# Editing a minibinder against a Porphyromonas stress-response protein

The target is a stress-response A/B barrel domain-containing protein from Porphyromonas.

Target sequence, possibly one domain of the protein: MITHIVLFQLDDKLAGEEKDLHLAALKSDFEQLPHTIKELVDLRIEINANPSEKYDLALIAHCEDLQKLHDYATHPDHVALVGKYIKPYLVSRACVDYRD

Starting binder sequence: SREEIEERIAELLEDPIERYIREFKDEIEDMEDPEEIVAAYHRLIARVRKLLEKAGLSERMVEKVLLEVQGIVRQKFFG

The predicted pose of the binder on its target:
Amino acid sequence: MITHIVLFQLDDKLAGEEKDLHLAALKSDFEQLPHTIKELVDLRIEINANPSEKYDLALIAHCEDLQKLHDYATHPDHVALVGKYIKPYLVSRACVDYRD
Amino acid sequence: SREEIEERIAELLEDPIERYIREFKDEIEDMEDPEEIVAAYHRLIARVRKLLEKAGLSERMVEKVLLEVQGIVRQKFFG
Repeated sequence: MITHIVLFQLDDKLAGEEKDLHLAALKSDFEQLPHTIKELVDLRIEINANPSEKYDLALIAHCEDLQKLHDYATHPDHVALVGKYIKPYLVSRACVDYRD
Repeated sequence: SREEIEERIAELLEDPIERYIREFKDEIEDMEDPEEIVAAYHRLIARVRKLLEKAGLSERMVEKVLLEVQGIVRQKFFG
């Protein structure tokens, strides 16, 4: 089992209520991916609660192995959500993939 | 050793692989259709595999290098 953890910092042009709505929609749509992406065991989005930290959210996902992680990442449904919610606003990305 | 020779060959291929990745970046820069982006990604992977095979690398080394390239591309372009 691979645990995939990604931290995203989004551009501060997305702020206030608009940011809150953006992150809520992002969470809702991303968390549906396990229903359509067979390589993905599960996925959750956690929103940063600490205003002194720069990352806005964590993506936490599980895949059986690294190849299935790569297959999830390049699945059209995932690519669509990245293009909709992440790519236009991305400032910083950090990732760790570890084996359970 | 044979493994050491293969690793040196793979190191020499880093520059053309980086060029292929830059060409992929340029190709998808204006793409909005997720299916087109995924198709371009698969073309990139096939292109790298062909380069490694033409260099005479063993299947084991080809698979090792491809896994590394997939990780780099995922990190840079796919979240």

All structures and changes in binding described here come from computation, not from measurement.

## 1. L67M

The starting design serves as the first template, the best design so far. Its Leu67, in helix 3, rests against target Leu66 and here becomes methionine. Binding is predicted to stay about the same, so the template is kept.

Met67 only grazes target Leu66 and Gln67, and binder Arg74 loses contact with target Leu69. The site seems to tolerate a looser fit from another hydrophobic side chain.

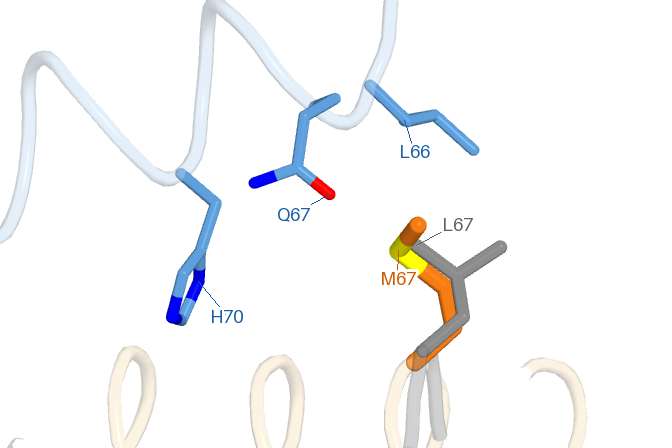
L67M near target Leu66, Gln67 and His70, with the old side chain in gray, the new one in orange and target residues in blue. Dashes in these pictures mark polar contacts in a single prediction; the description keeps to bonds found in a majority of the models.

## 2. V38L

Binder Val38, in helix 2, sits against target Pro76. With leucine in its place, the variant is predicted to bind more weakly and is set aside.

No reliable bound arrangement emerges, so the new contacts are unknown. Leucine reaches farther than valine and may crowd the rigid proline ring.

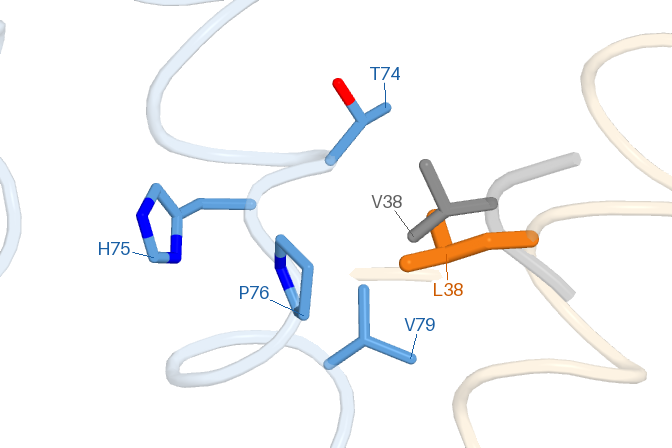
V38L beside target Thr74, His75, Pro76 and Val79.

## 3. M31E

Glutamate replaces Met31, a binder loop residue with no lasting hold on the target. The edit is expected to make little difference and is not kept.

Glu31 also stays off the target, which probably explains why its charge is tolerated. Binder Gln75 loses its packing against target Arg93 at no evident cost.

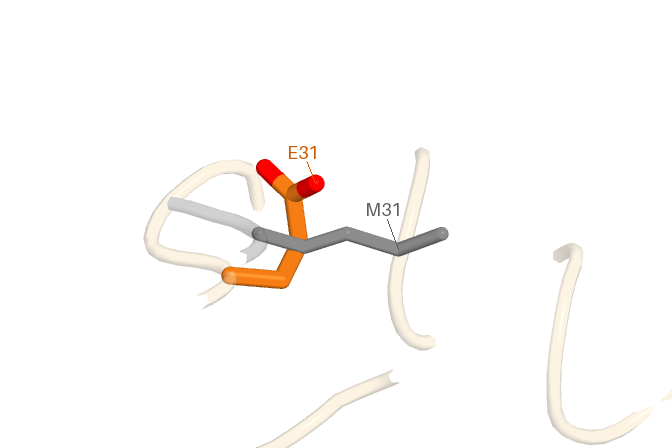
M31E, with no target residue near enough to draw.

## 4. G79N

The binder's last residue, Gly79, makes a backbone hydrogen bond to target Arg93. Changing it to asparagine is predicted to improve binding greatly, and this variant becomes the template.

Asn79 keeps that bond and adds packing against target Phe8 and Arg93. Elsewhere, binder Gln70 gains a hydrogen bond to target Gln67, while binder Gln75 eases away from Arg93. The likely benefit is that a side chain now covers surface that glycine cannot reach.

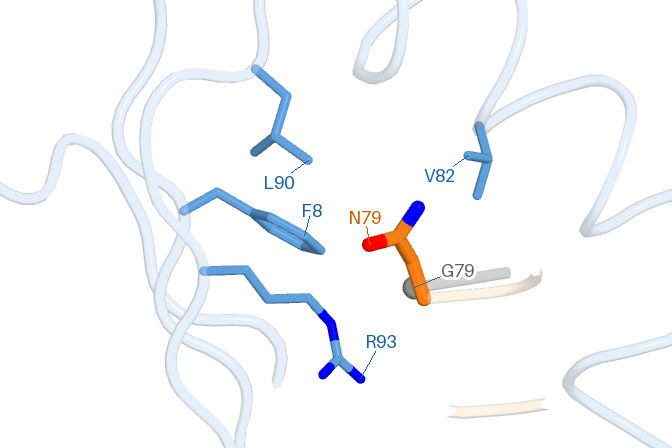
G79N among target Phe8, Val82, Leu90 and Arg93.

## 5. R60K/M61G/Q75R

These edits all fall in binder helix 3. Arg60 and Met61 have no consistent target partners, and Gln75 only brushes target Arg93. The variant is predicted to bind more tightly, so all three edits enter the template.

Lys60 and Gly61 remain off the interface, and Arg75 meets Arg93 just as lightly as glutamine does. The contacts do not explain the gain, and no single edit can be credited.

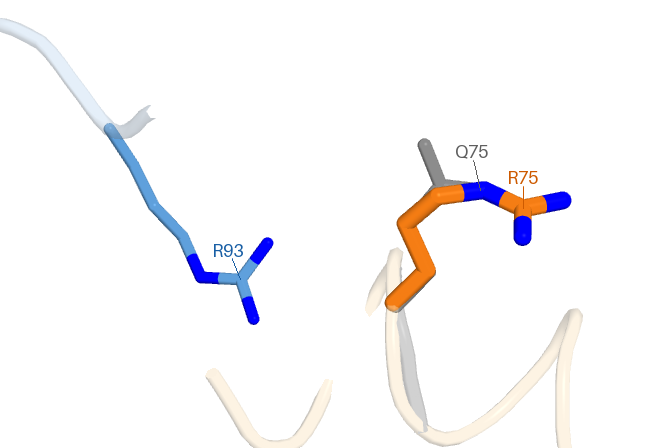
Q75R next to target Arg93.

## 6. F78Y

Binder Phe78, in helix 3, nestles against target Ala73, Thr74 and Val79. Tyrosine adds a hydroxyl to its ring. This is predicted to destabilize the complex severely, and the template keeps phenylalanine.

The variant cannot be placed on the target with confidence. Plausibly, this largely nonpolar site lacks room for the hydroxyl, or a partner to replace its hydrogen bonds to water.

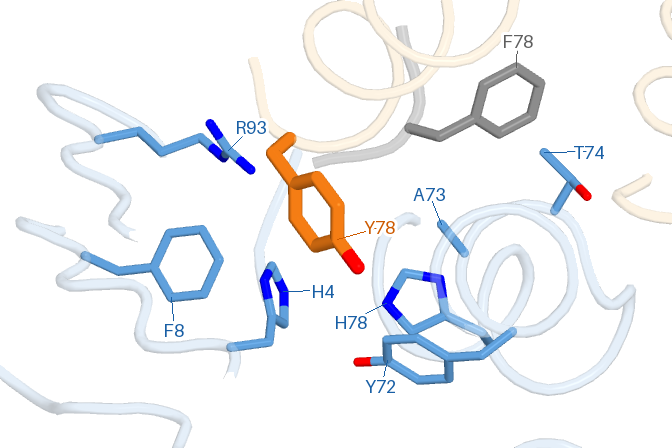
F78Y laid onto the template's pose, with nearby target residues including Phe8, Ala73, Thr74 and His78.

## 7. F78P

Proline now replaces the same binder Phe78, the ring that meets target Ala73, Thr74 and Val79. The edit is expected to hurt badly and is dropped.

There is no dependable model of the new contacts. Proline offers much less surface than phenylalanine and lacks the backbone NH that supports a helix, so both packing and local shape may suffer.

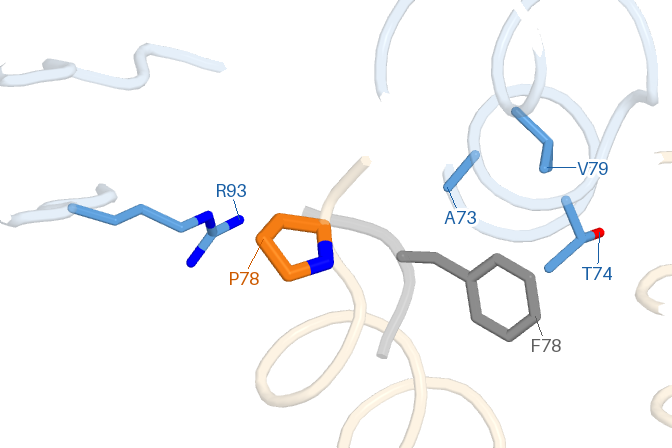
F78P overlaid on the template's pose beside target Ala73, Thr74, Val79 and Arg93.

## 8. Y41Q/R74N/F78H

Binder Tyr41, in helix 2, touches target Thr74, and binder Phe78 covers target Ala73, Thr74 and Val79. Binder Arg74, in helix 3, lies along target Leu69, His70 and Ala73, with a hydrogen bond to His70 and a salt bridge to Asp97. Together, Y41Q, R74N and F78H are predicted to impair binding sharply. The template stands.

How this variant would sit is unclear. Exchanging two large aromatic groups for smaller, more polar ones may weaken the packing, but the three effects cannot be separated.

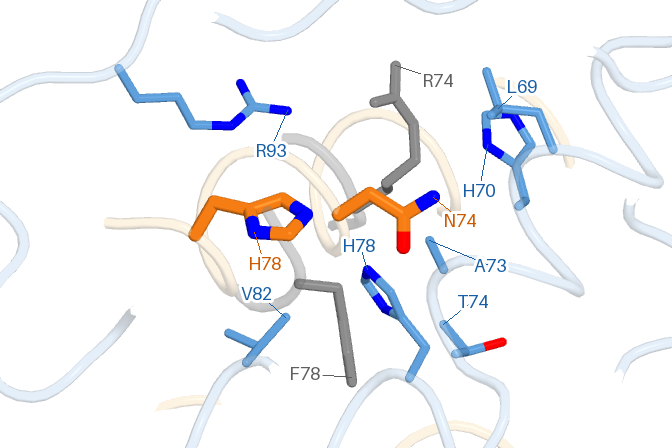
R74N and F78H superimposed on the template's pose, near target Leu69, His70, Ala73 and Thr74.

## 9. Q70V

Valine replaces binder Gln70, a helix 3 residue that leans on target His70 and hydrogen-bonds to target Gln67. The variant is predicted to bind far more weakly and is discarded.

Val70 still meets His70, but its side chain cannot form the hydrogen bond. Binder Leu67 also loses its packing against target Leu66 and Gln67. Valine branches close to the backbone and suits helices less well, so it may unsettle this whole stretch of the interface.

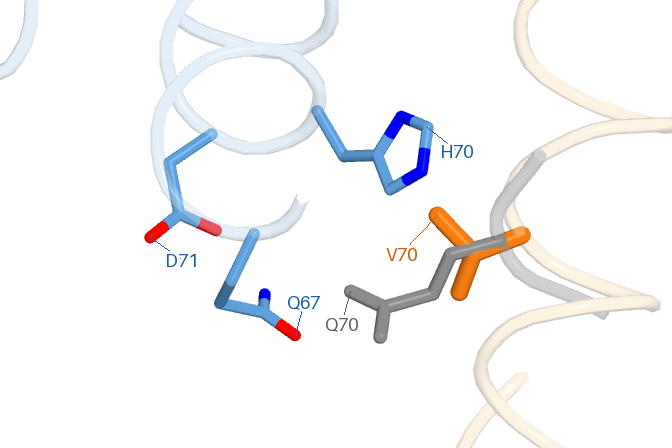
Q70V facing target Gln67, His70 and Asp71.

## 10. E35L/Q70F/R74N

Binder Glu35, in helix 2, touches target Pro76. Binder Gln70 engages target Gln67 and His70, while binder Arg74 reaches target Leu69, His70, Ala73 and Asp97. Replacing them with leucine, phenylalanine and asparagine, respectively, is predicted to destabilize the complex greatly, and none is kept.

The modelled placement is too uncertain to interpret. A bulky ring at position 70 could fit poorly, though either of the other edits could contribute.

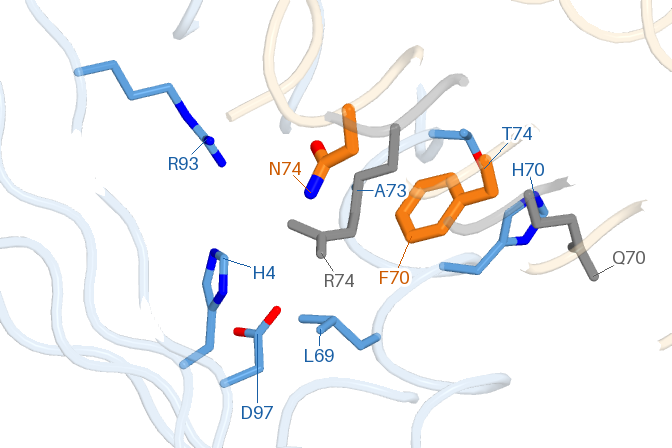
R74N and Q70F with target residues including His70, Ala73, Arg93 and Asp97.

## 11. E35P/L67M/F78Y

Proline replaces binder Glu35, beside target Pro76, and methionine replaces binder Leu67, beside target Leu66 and Gln67. Tyrosine takes the place of binder Phe78 against target Ala73, Thr74 and Val79. The combination is expected to hurt substantially, leaving the template unchanged.

No trustworthy complex results. F78Y alone causes a large predicted loss and may be enough here, although proline could also strain helix 2.

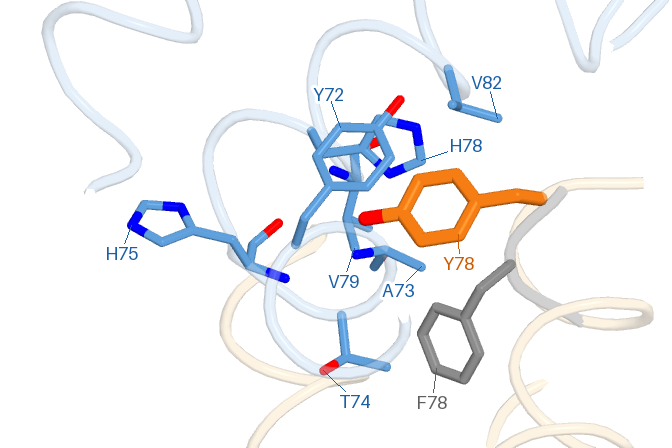
F78Y placed on the template's pose, among target residues including Ala73, Thr74, His78 and Val79.

## 12. R74T

Binder Arg74 becomes threonine. The arginine lies against target Leu69, His70 and Ala73, hydrogen-bonds to His70 and forms a salt bridge with target Asp97, close to the positive charge of target Arg93. The edit is predicted to stabilize the complex greatly and joins the template.

The new threonine keeps a hydrogen bond to His70 and packing against His70 and Ala73. The Leu69 contact and salt bridge disappear, as does binder Asn79's backbone bond to Arg93. Relief from repulsion with Arg93 probably outweighs these losses, a reminder to judge a salt bridge together with its neighboring charges.

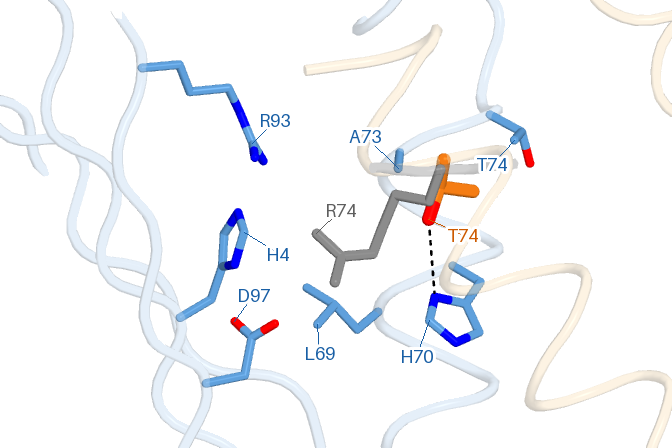
R74T near target Leu69, His70, Ala73, Arg93 and Asp97.

## 13. R75L

Binder Arg75, in helix 3, only skims target Arg93. Substituting leucine is predicted to impair binding, so arginine stays.

Leu75 makes equally little contact. Binder Leu67 gains packing against target His70, but binder Thr74 loses its hydrogen bond to that histidine. The cost may therefore be indirect, arising from a small shift of the helix.

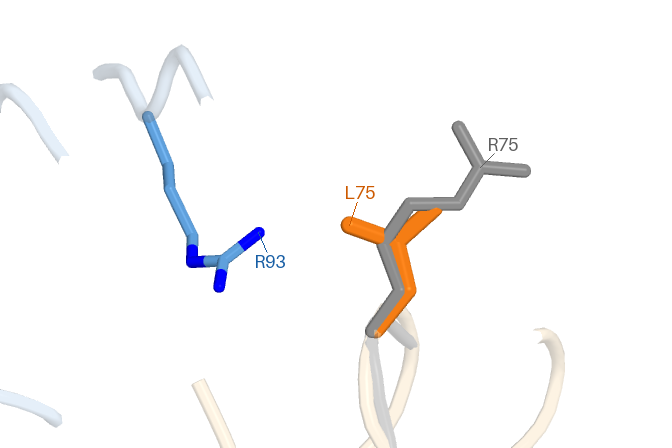
R75L alongside target Arg93.

## 14. D30G

Glycine replaces binder Asp30, in a loop that here makes no persistent target contact. Predicted binding is essentially unchanged, and the template keeps aspartate.

Gly30 finds no target partner either, suggesting that neither charge nor added flexibility at this position matters much to the interface.

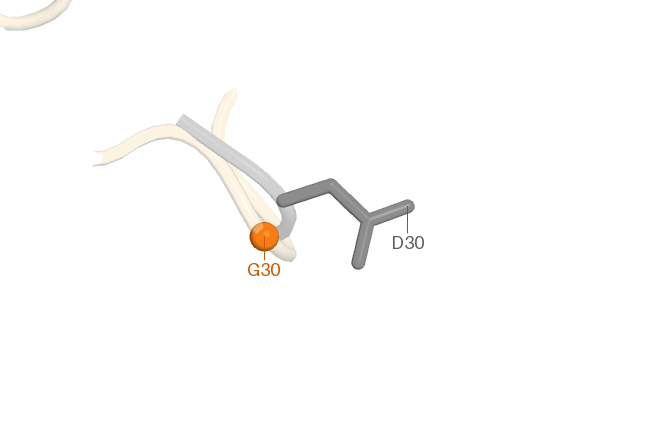
D30G, with no target residue within drawing distance.

## 15. L67K

Binder Leu67, which rests on target Leu66 and Gln67, becomes lysine. This variant is predicted to bind much more weakly and goes no further.

Lys67 retains only a glancing contact with Gln67. Binder Gln70 comes off target His70, and binder Asn79 off target Phe8. Since methionine also packs loosely but is tolerated in variant 1, the likelier problem is a charge beside the target's nonpolar Leu66.

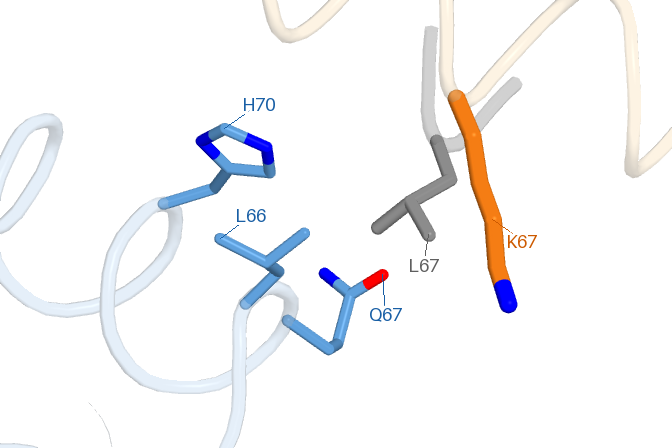
L67K opposite target Leu66, Gln67 and His70.

## 16. N79G

Binder Asn79, lying against target Phe8 and Arg93, returns to glycine. The reversal is expected to hurt, and asparagine is retained.

Gly79 recovers the backbone hydrogen bond to Arg93 but gives up the packing. Together with variant 4, this suggests that covering the surface matters more than that bond.

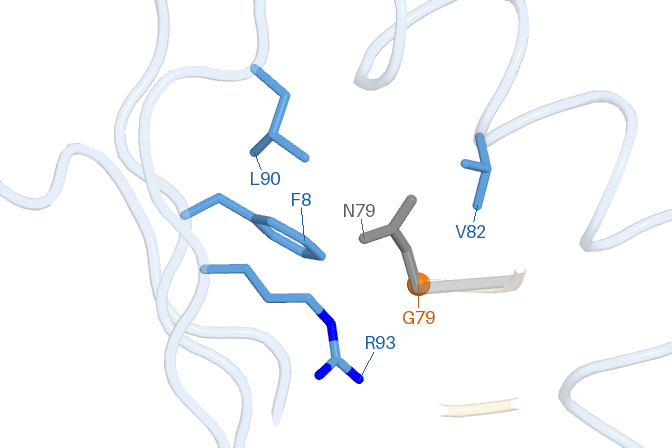
N79G near target Phe8, Val82, Leu90 and Arg93.

## 17. V38L/L67M/Q70M

Binder Val38, against target Pro76, becomes leucine. Methionine replaces both binder Leu67, against target Leu66 and Gln67, and binder Gln70, which now contacts only target His70. These edits are predicted to impair binding severely and are left out.

The binder's position is unresolved. V38L is unfavorable alone and L67M about neutral, both on the starting design, so V38L probably contributes. The share due to Q70M is unknown.

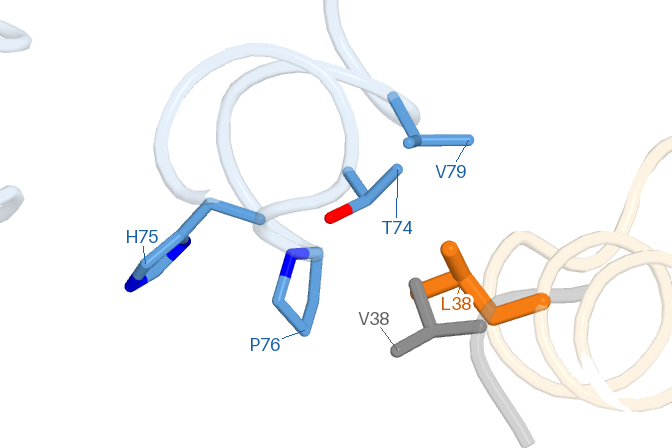
V38L with target Thr74, His75, Pro76 and Val79.

## 18. I37F/Y41H/L67T

In binder helix 2, Ile37 meets target Val79 and Tyr41 meets target Thr74; in helix 3, Leu67 meets target Leu66 and Gln67. With phenylalanine, histidine and threonine in those respective places, the variant is predicted to bind far more weakly. The template is retained.

No convincing bound structure is available. Enlarging one packing residue while shrinking two may spoil the fit across both helices, but no edit is tested alone.

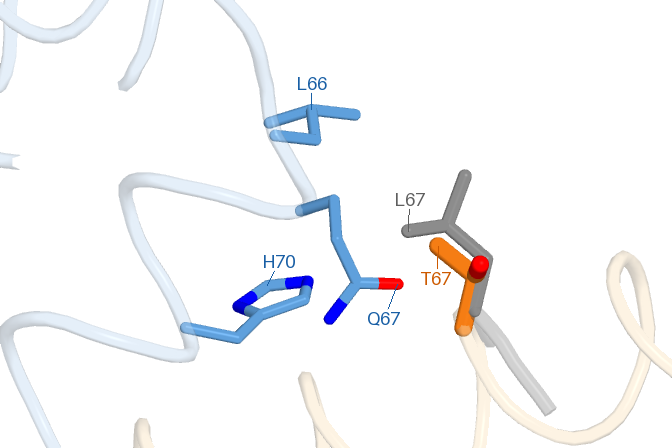
L67T laid over the template's pose, near target Leu66, Gln67 and His70.

## 19. E11D

Binder Glu11, in helix 1, has no regular contact with the target and is shortened to aspartate. The edit is expected to neither help nor hurt appreciably, and it is not adopted.

Asp11 keeps the negative charge and remains off the interface, which likely accounts for the result.

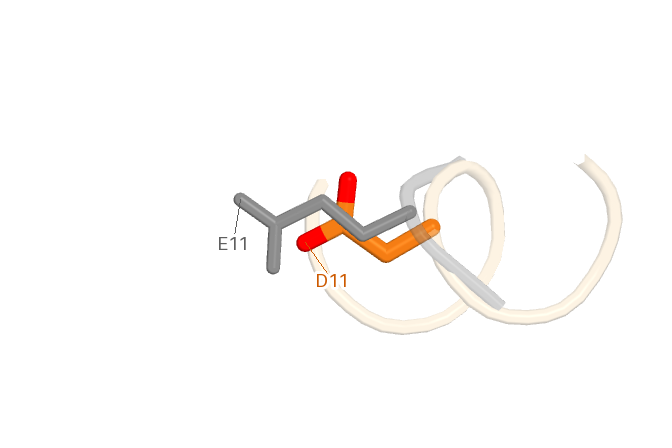
E11D, with no target residue close enough to show.

## What the target wants from a binder

The best design is variant 12, carrying R60K/M61G/R74T/Q75R/G79N. It is predicted to bind far more tightly than the start, and its interface is modelled with confidence.

Final binder sequence: SREEIEERIAELLEDPIERYIREFKDEIEDMEDPEEIVAAYHRLIARVRKLLEKAGLSEKGVEKVLLEVQGIVTRKFFN

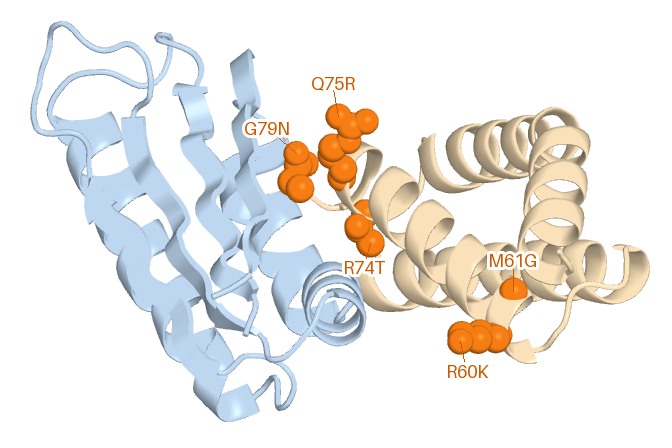
The final complex, with the target in pale blue, the binder in pale orange and side chains that differ from the start as orange spheres.

The predictions favor close packing by two binder helices. In helix 2, Pro34, Glu35, Ile37 and Val38 cover the target patch formed by Pro76, Val79 and Ala80, while Tyr41 meets target Thr74. Compact valine is preferred to leucine at binder position 38; the needs of the others are not isolated.

In helix 3, the predictions favor a hydrophobic residue at 67, glutamine over valine at 70, and phenylalanine at 78 against target Ala73, Thr74 and Val79. The largest predicted gains come from small, neutral threonine at binder position 74, hydrogen-bonding to target His70, and asparagine at binder position 79, covering target Phe8 and Arg93.

On the binder, they argue against lysine at 67, leucine at 75, tyrosine or proline at 78, glycine at 79, and a long, positive side chain at 74 that reaches toward target Arg93.